# Reading a nanobody interface with a bacterial nuclease domain

The starting design was a 119-residue nanobody (VHH), modelled against a Phage-Barnase-EndoU-ColicinE5/D-RelE like nuclease 3 domain-containing protein from Paenibacillaceae. It sat mainly on the target's C-terminal helix and the stretch of chain that follows it.

Target sequence: MPEKIGIIKTKEIQHLGLTVPVGTPIFIGDQNREHMRDQHPEDYRNYGHYLNEIIAQPDYVAKHPKDGSIQYIKEYGSPEDRVLVAVRMTAKGTFFARTLFVMSKEKWTSYSENEYLFPYI

Starting nanobody: QLQLVESGGGLVQPGGSLRLSCEASGFIENILLFYWYRQAPGKQRELVAFIYASGRTGYADSVKGRFTISRDNAKNTVYLQMNSLRPEDTAIYYCVTFQKVGDLVKTYWGKGTPVTVSS

Computed backbone of the complex, before any changes:
Amino acid sequence: MPEKIGIIKTKEIQHLGLTVPVGTPIFIGDQNREHMRDQHPEDYRNYGHYLNEIIAQPDYVAKHPKDGSIQYIKEYGSPEDRVLVAVRMTAKGTFFARTLFVMSKEKWTSYSENEYLFPYI
Amino acid sequence: QLQLVESGGGLVQPGGSLRLSCEASGFIENILLFYWYRQAPGKQRELVAFIYASGRTGYADSVKGRFTISRDNAKNTVYLQMNSLRPEDTAIYYCVTFQKVGDLVKTYWGKGTPVTVSS
């Protein structure tokens, strides 16, 4: 059984132009956690415990330019790590957290310059 | 070097209005985003509003409908129009910007302008 780890909220709907209702659930399954661990093992070790917090109270939201995923970004530490959790809809219309990683400086710059980022207010 | 100078703060009665200004000077190319933050004594810093170069804006729920952010690109100035002010709006207001310098994004803070809403 996948675990509910959050909901899609008003601010990301408004900023990103999403068409889903407020409160639409976000899930994570064992395969999603395994994928996160396999793709970015150090990042998952350091920040995997914060998945719920990152989705609930991000510092920024973005929509991925190619795959349309909803991306929740939260800053941790000094100097800060910018931890990104990517959430994507399945073919059946269910939303899953699929990816967790620390953004590179290059990715942060690209997102900022292209205005993909929205401060979460 | 980019410099940010806030102005327009002061003492105002509840229900009153203020307009804050933030003027960017120096090396002002590639300014991507302006923020207004505020911080009251003993409280955490709170993001109030933002405006992108494209004109896209957003507001904290606590100020939505009362505050309006805008920019004048010719003057490299961003404004925060604050209407229907309440005592809980009392804070030092900071202008913050992201600027692309080479391949990196740099963040700049102004010195802040104090706003007091009191009878």

Residues are numbered sequentially along each chain, not by an antibody scheme. The binder's CDR3 lay along the target helix, meeting Lys105, Trp108, Thr109 and Glu113, while Leu32 of CDR1 rested against target Ser112 and Glu113. CDR2 and framework Leu47 covered the target segment from Glu115 to Ile121, along with nearby His15. Binder Tyr35 and Phe98 both reached target Tyr60.

All structures and binding effects described here were computed with a model, not measured. Each variant was made from, and compared with, the best design at that point, called the reference.

## CDR2 at the target loop

The mutation p.Ser54Pro replaced a CDR2 serine that hydrogen-bonded to target Glu115 through both its backbone and its side chain. Predicted affinity was lower, and serine was retained. The variant could not be placed reliably on the target. Proline has neither a backbone NH nor a hydroxyl, so it probably left the glutamate without a donor at this position.

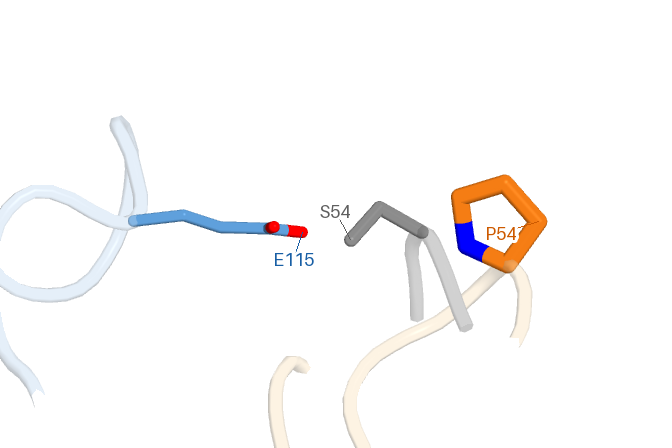
The p.Ser54Pro variant laid onto the reference pose near target Glu115, with the old side chain in gray, the new one in orange and target residues in blue. Only one of the repeated predictions is pictured each time, with dashes for its possible hydrogen bonds; a bond that most other predictions lack is treated as absent in the text.

## CDR3 and the target helix

In p.Val105Ser, a valine lying against target Trp108 and Thr109 became a small polar residue. The calculation strongly favored this variant, which became the reference. The backbone of Ser105 formed a hydrogen bond to target Thr109, and binder Leu104 gained contact with target Glu106, although binder Phe98 lost touch with Tyr60. Removing the branched side chain may have let the loop's backbone settle closer to the helix.

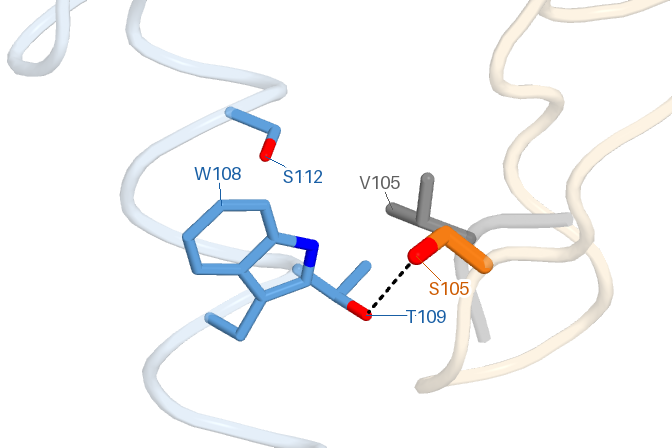
The p.Val105Ser site with target Trp108, Thr109 and Ser112.

Binder Lys100 rested on target Thr109 and Glu113 and formed a salt bridge with the latter; p.Lys100Arg changed it to the other strongly basic residue. Predicted affinity decreased sharply, so lysine stayed. Arginine made the same contacts, but the backbone hydrogen bond from binder Asp103 to target Thr109 disappeared. The bulkier guanidinium group may have disturbed the loop, though the contacts hardly explain so large an effect.

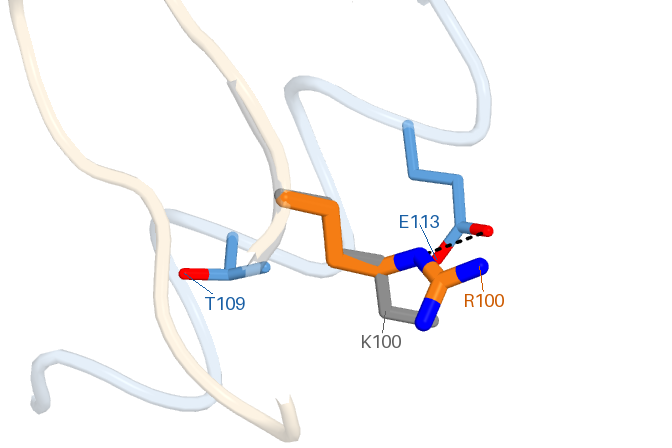
The p.Lys100Arg site with target Thr109 and Glu113.

With p.Phe98Thr, the binder exchanged an aromatic ring that touched target Trp108 for a short polar side chain. The mutation was predicted to be beneficial and joined p.Val105Ser in the reference. Thr98 had no persistent contact with the target, and binder Tyr35 lost both its hydrogen bond to target Tyr60 and its close fit against Pro119. These losses do not explain the gain. One possibility is that a smaller residue eased crowding at the base of CDR3.

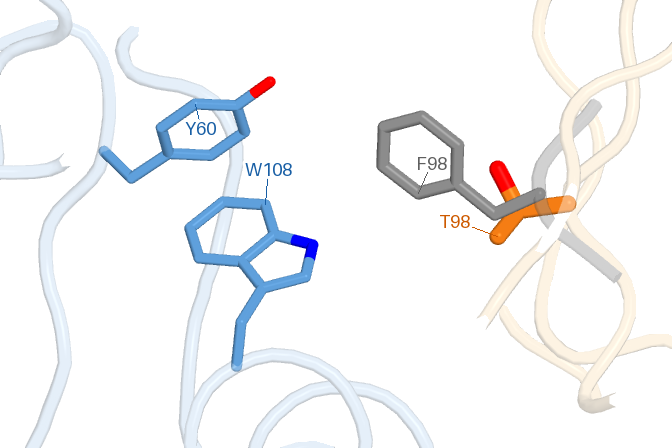
The p.Phe98Thr site with target Tyr60 and Trp108.

The mutation p.Leu104Arg placed a positive charge where leucine lay against target Lys105 and Glu106. It was predicted to be neutral and was not kept. Arginine preserved those contacts and added a salt bridge to Glu106. Binder Asp103 also came against Glu106, while binder Leu32 parted from target Ser112. A surface salt bridge often barely repays the cost of stripping water from its charges, which may have been the case here.

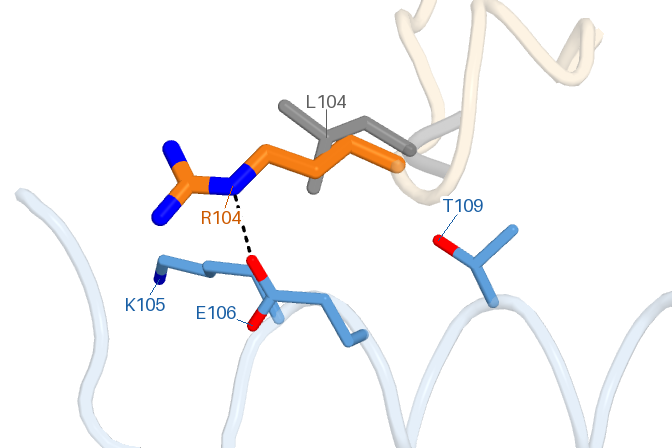
The p.Leu104Arg site with target Lys105, Glu106 and Thr109.

Farther along CDR3, p.Thr107Ile made a residue with no lasting target contact larger and more hydrophobic. The calculation strongly disfavored it, and the reference stood. The nanobody shifted, with Ile107 meeting target Ile121. Binder Tyr35 now touched target His15 and Ile121, and binder Tyr37 hydrogen-bonded to the Ile121 backbone. Meanwhile, binder Leu32 left target Ser112 and Glu113, and binder Leu47 left Pro119. The new contacts around the target's C-terminus apparently could not compensate for those given up.

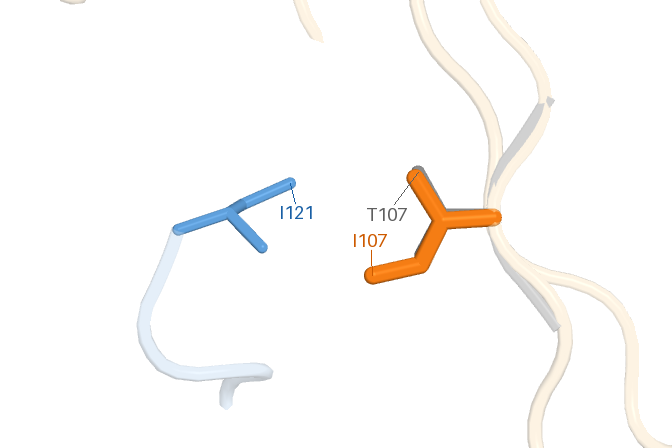
The p.Thr107Ile site with target Ile121, the old binder laid onto the new pose.

## Tyrosines beside the target strand

Tyr52 in CDR2 lay against target Glu115 and Phe118 and hydrogen-bonded to the backbone of Leu117. When p.Tyr52Asp substituted a short acidic side chain, predicted affinity was far lower, and the variant was dropped. No dependable binding pose emerged. Aspartate probably both removed the ring's packing surface and brought a repelling charge near target Glu115.

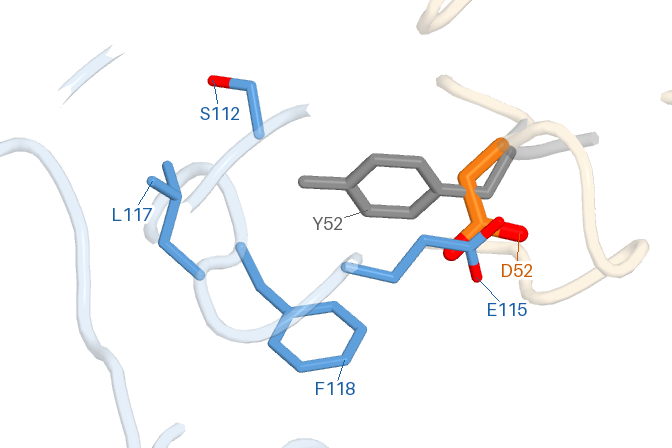
The p.Tyr52Asp variant laid onto the reference pose, with target Ser112, Glu115, Leu117 and Phe118.

In CDR1, p.Tyr35Ile altered a residue that by now only grazed target Pro119. It was predicted to be highly deleterious and was set aside. Ile35 made no sustained target contact, and binder Tyr52 lost its packing against target Phe118. This suggested an indirect role for Tyr35, perhaps in supporting the neighboring CDR2 side chains.

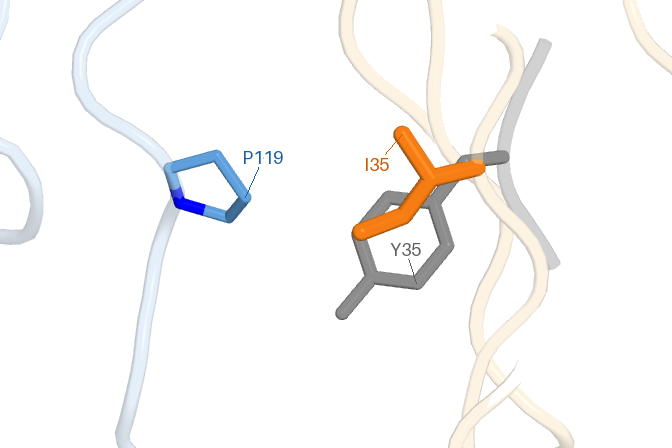
The p.Tyr35Ile site with target Pro119.

The mutation p.Tyr52Arg put a long, positive side chain in place of the ring that met target Glu115, Leu117 and Phe118. Predicted affinity decreased greatly, leaving the reference unchanged. Arginine touched Glu115 and Phe118 and hydrogen-bonded to the backbones of Glu115 and Leu117, but the nanobody adopted a different pose. A flexible chain seemingly could not hold the original arrangement as a rigid ring did.

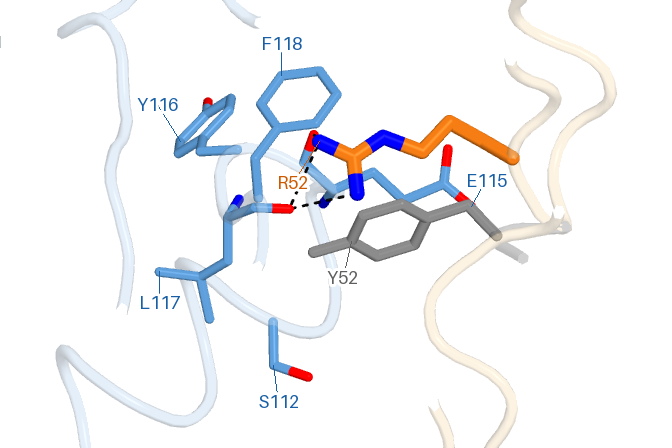
The p.Tyr52Arg site with target Ser112, Glu115, Tyr116, Leu117 and Phe118.

At the same position, p.Tyr52Phe removed only the hydroxyl that bonded to the target's Leu117 backbone. Predicted affinity was about the same, and tyrosine was retained. Phenylalanine lost that bond but still lay against Glu115 and Phe118. Elsewhere, binder Thr98 gained contact with target Trp108, and binder Leu32 lost contact with Ser112. Taken together, the substitutions at position 52 implied that the aromatic ring mattered more than its hydrogen bond.

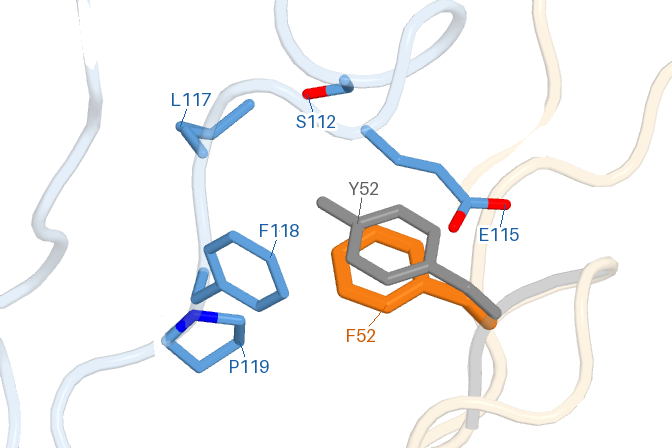
The p.Tyr52Phe site with target Ser112, Glu115, Leu117, Phe118 and Pro119.

## The tip of CDR3

Binder Asp103 only brushed target Lys105, Glu106 and Thr109, and p.Asp103Tyr traded its charge for a large ring. The calculation showed no real preference, so aspartate stayed. Tyrosine touched the same residues just as lightly, suggesting that this side chain lay too far toward the edge of the interface to contribute much.

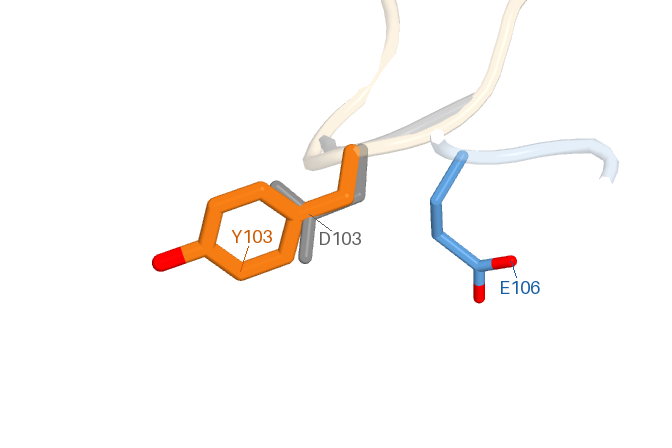
The p.Asp103Tyr site with target Glu106.

Next door, p.Leu104His introduced a polar ring where leucine met target Lys105 and Glu106. Predicted affinity was essentially unchanged, and the mutation was not carried forward. Histidine kept the packing and added a hydrogen bond to Glu106, which probably just replaced one that water could supply.

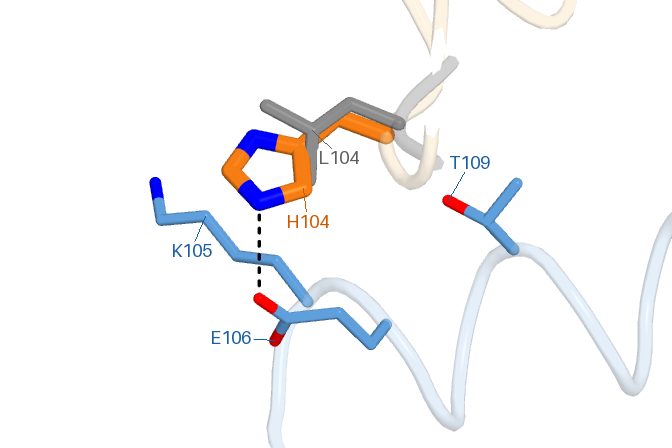
The p.Leu104His site with target Lys105, Glu106 and Thr109.

## The CDR2 face and the helix edge

Arg56 of CDR2 hydrogen-bonded to the backbone of target Glu115 and leaned on Phe118; p.Arg56Glu reversed its charge. The variant was heavily disfavored by the calculation and discarded. Its position on the target was uncertain, so new contacts could not be assigned. A carboxylate cannot donate a hydrogen bond to a backbone carbonyl, and it may also have been repelled by the Glu115 side chain.

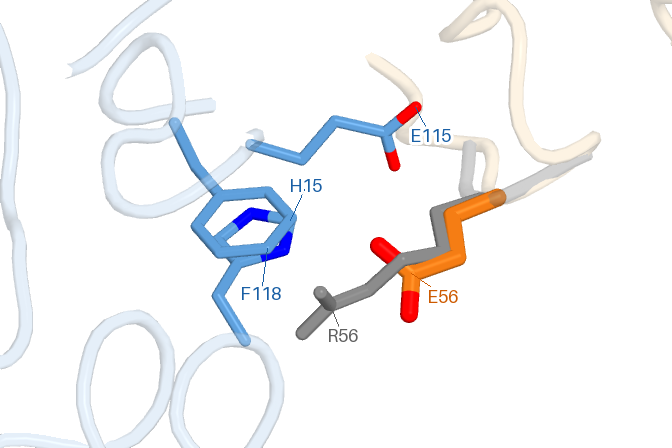
The p.Arg56Glu variant laid onto the reference pose, with target His15, Glu115 and Phe118.

The mutation p.Gly58Asn added a side chain where CDR2 passed lightly over target His15 and Ile121. A large decrease in predicted affinity followed, and glycine was kept. The model found no convincing placement for this variant. Glycine may have allowed a close approach that left no room for asparagine.

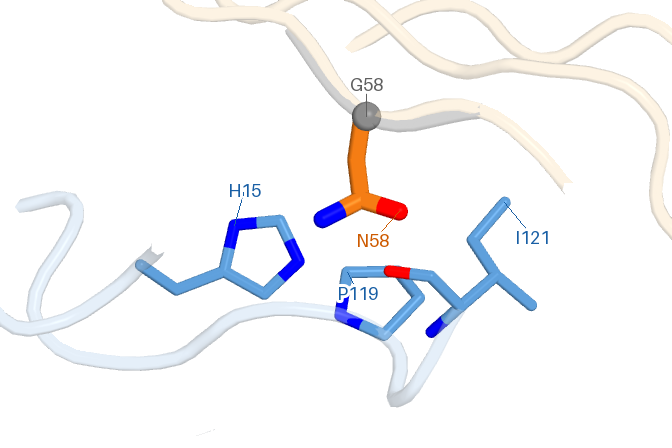
The p.Gly58Asn variant laid onto the reference pose, with target His15, Pro119 and Ile121.

Back in CDR3, p.Leu104Ile moved the branch point of the side chain that rested on target Lys105 and Glu106. The change was predicted to be neutral, and leucine remained. Isoleucine touched the same residues. Since arginine and histidine had fared similarly, this site appeared to accept packing from quite different side chains.

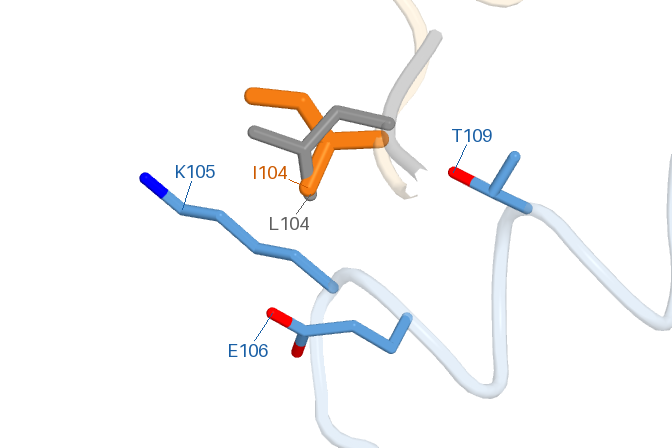
The p.Leu104Ile site with target Lys105, Glu106 and Thr109.

In p.Arg56Ile, a hydrophobic residue replaced the arginine that engaged target Phe118 and the Glu115 backbone. Predicted affinity decreased, so arginine stayed. Isoleucine still met Phe118 but made no hydrogen bond. The penalty was milder than with glutamate, plausibly because isoleucine preserved some packing and introduced no negative charge.

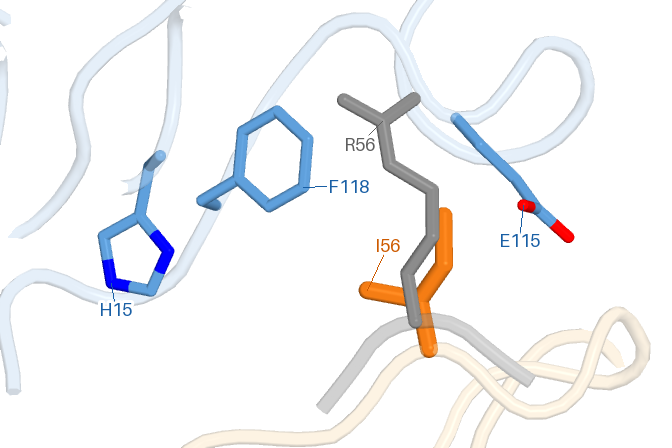
The p.Arg56Ile site with target His15, Glu115 and Phe118.

Binder Phe50 nestled among target His15, Phe118, Pro119 and Ile121, and p.Phe50Glu replaced its ring with an acidic side chain. The mutation was predicted to be severely deleterious and was not adopted. No trustworthy pose was obtained. Glutamate likely sacrificed the hydrophobic packing and would have been costly to bury against this largely nonpolar patch.

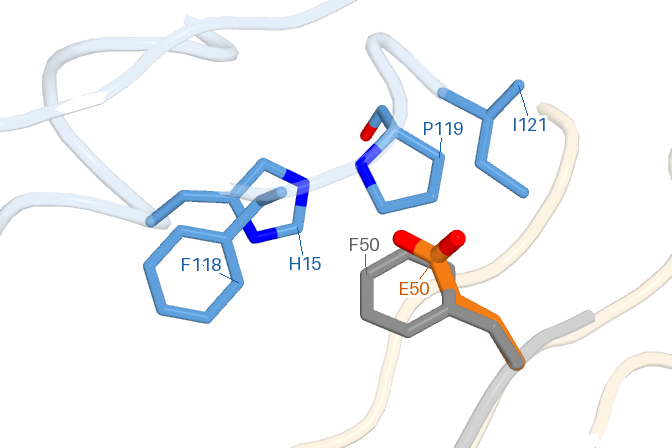
The p.Phe50Glu variant laid onto the reference pose, with target His15, Phe118, Pro119 and Ile121.

## The interface as a whole

The best design carried p.Phe98Thr and p.Val105Ser, and its predicted affinity was far higher than that of the starting nanobody. Its interface was modelled with confidence and also included a salt bridge from framework Asp61 to target Lys11.

Final nanobody: QLQLVESGGGLVQPGGSLRLSCEASGFIENILLFYWYRQAPGKQRELVAFIYASGRTGYADSVKGRFTISRDNAKNTVYLQMNSLRPEDTAIYYCVTTQKVGDLSKTYWGKGTPVTVSS

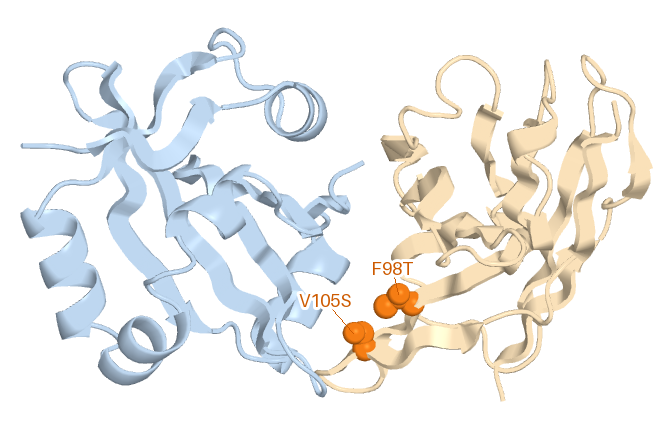
The whole final complex, with the target in pale blue, the binder in pale orange and the side chains introduced by p.Phe98Thr and p.Val105Ser as orange spheres.

The predictions favored a binder whose CDR2 covered the target's C-terminal segment with aromatic rings: phenylalanine at position 50, and tyrosine or phenylalanine at 52. Around these, they favored the hydrogen-bond donors Ser54 and Arg56 facing target Glu115, glycine at 58, and a supporting tyrosine at 35. Along the target helix, the preferred CDR3 had small polar residues at 98 and 105 and lysine at 100, while positions 103 and 104 tolerated every replacement tried.

The changes to avoid, by these calculations, were acidic residues at binder positions 50, 52 and 56, loss of the ring at 35 or 52, loss of the donors at 54 or 56, and the bulkier replacements tried at 58, 100 and 107. Extra polar bonds at the helix edge brought no predicted gain; what the calculation favored was smaller side chains at positions 98 and 105, with the CDR2 face left intact.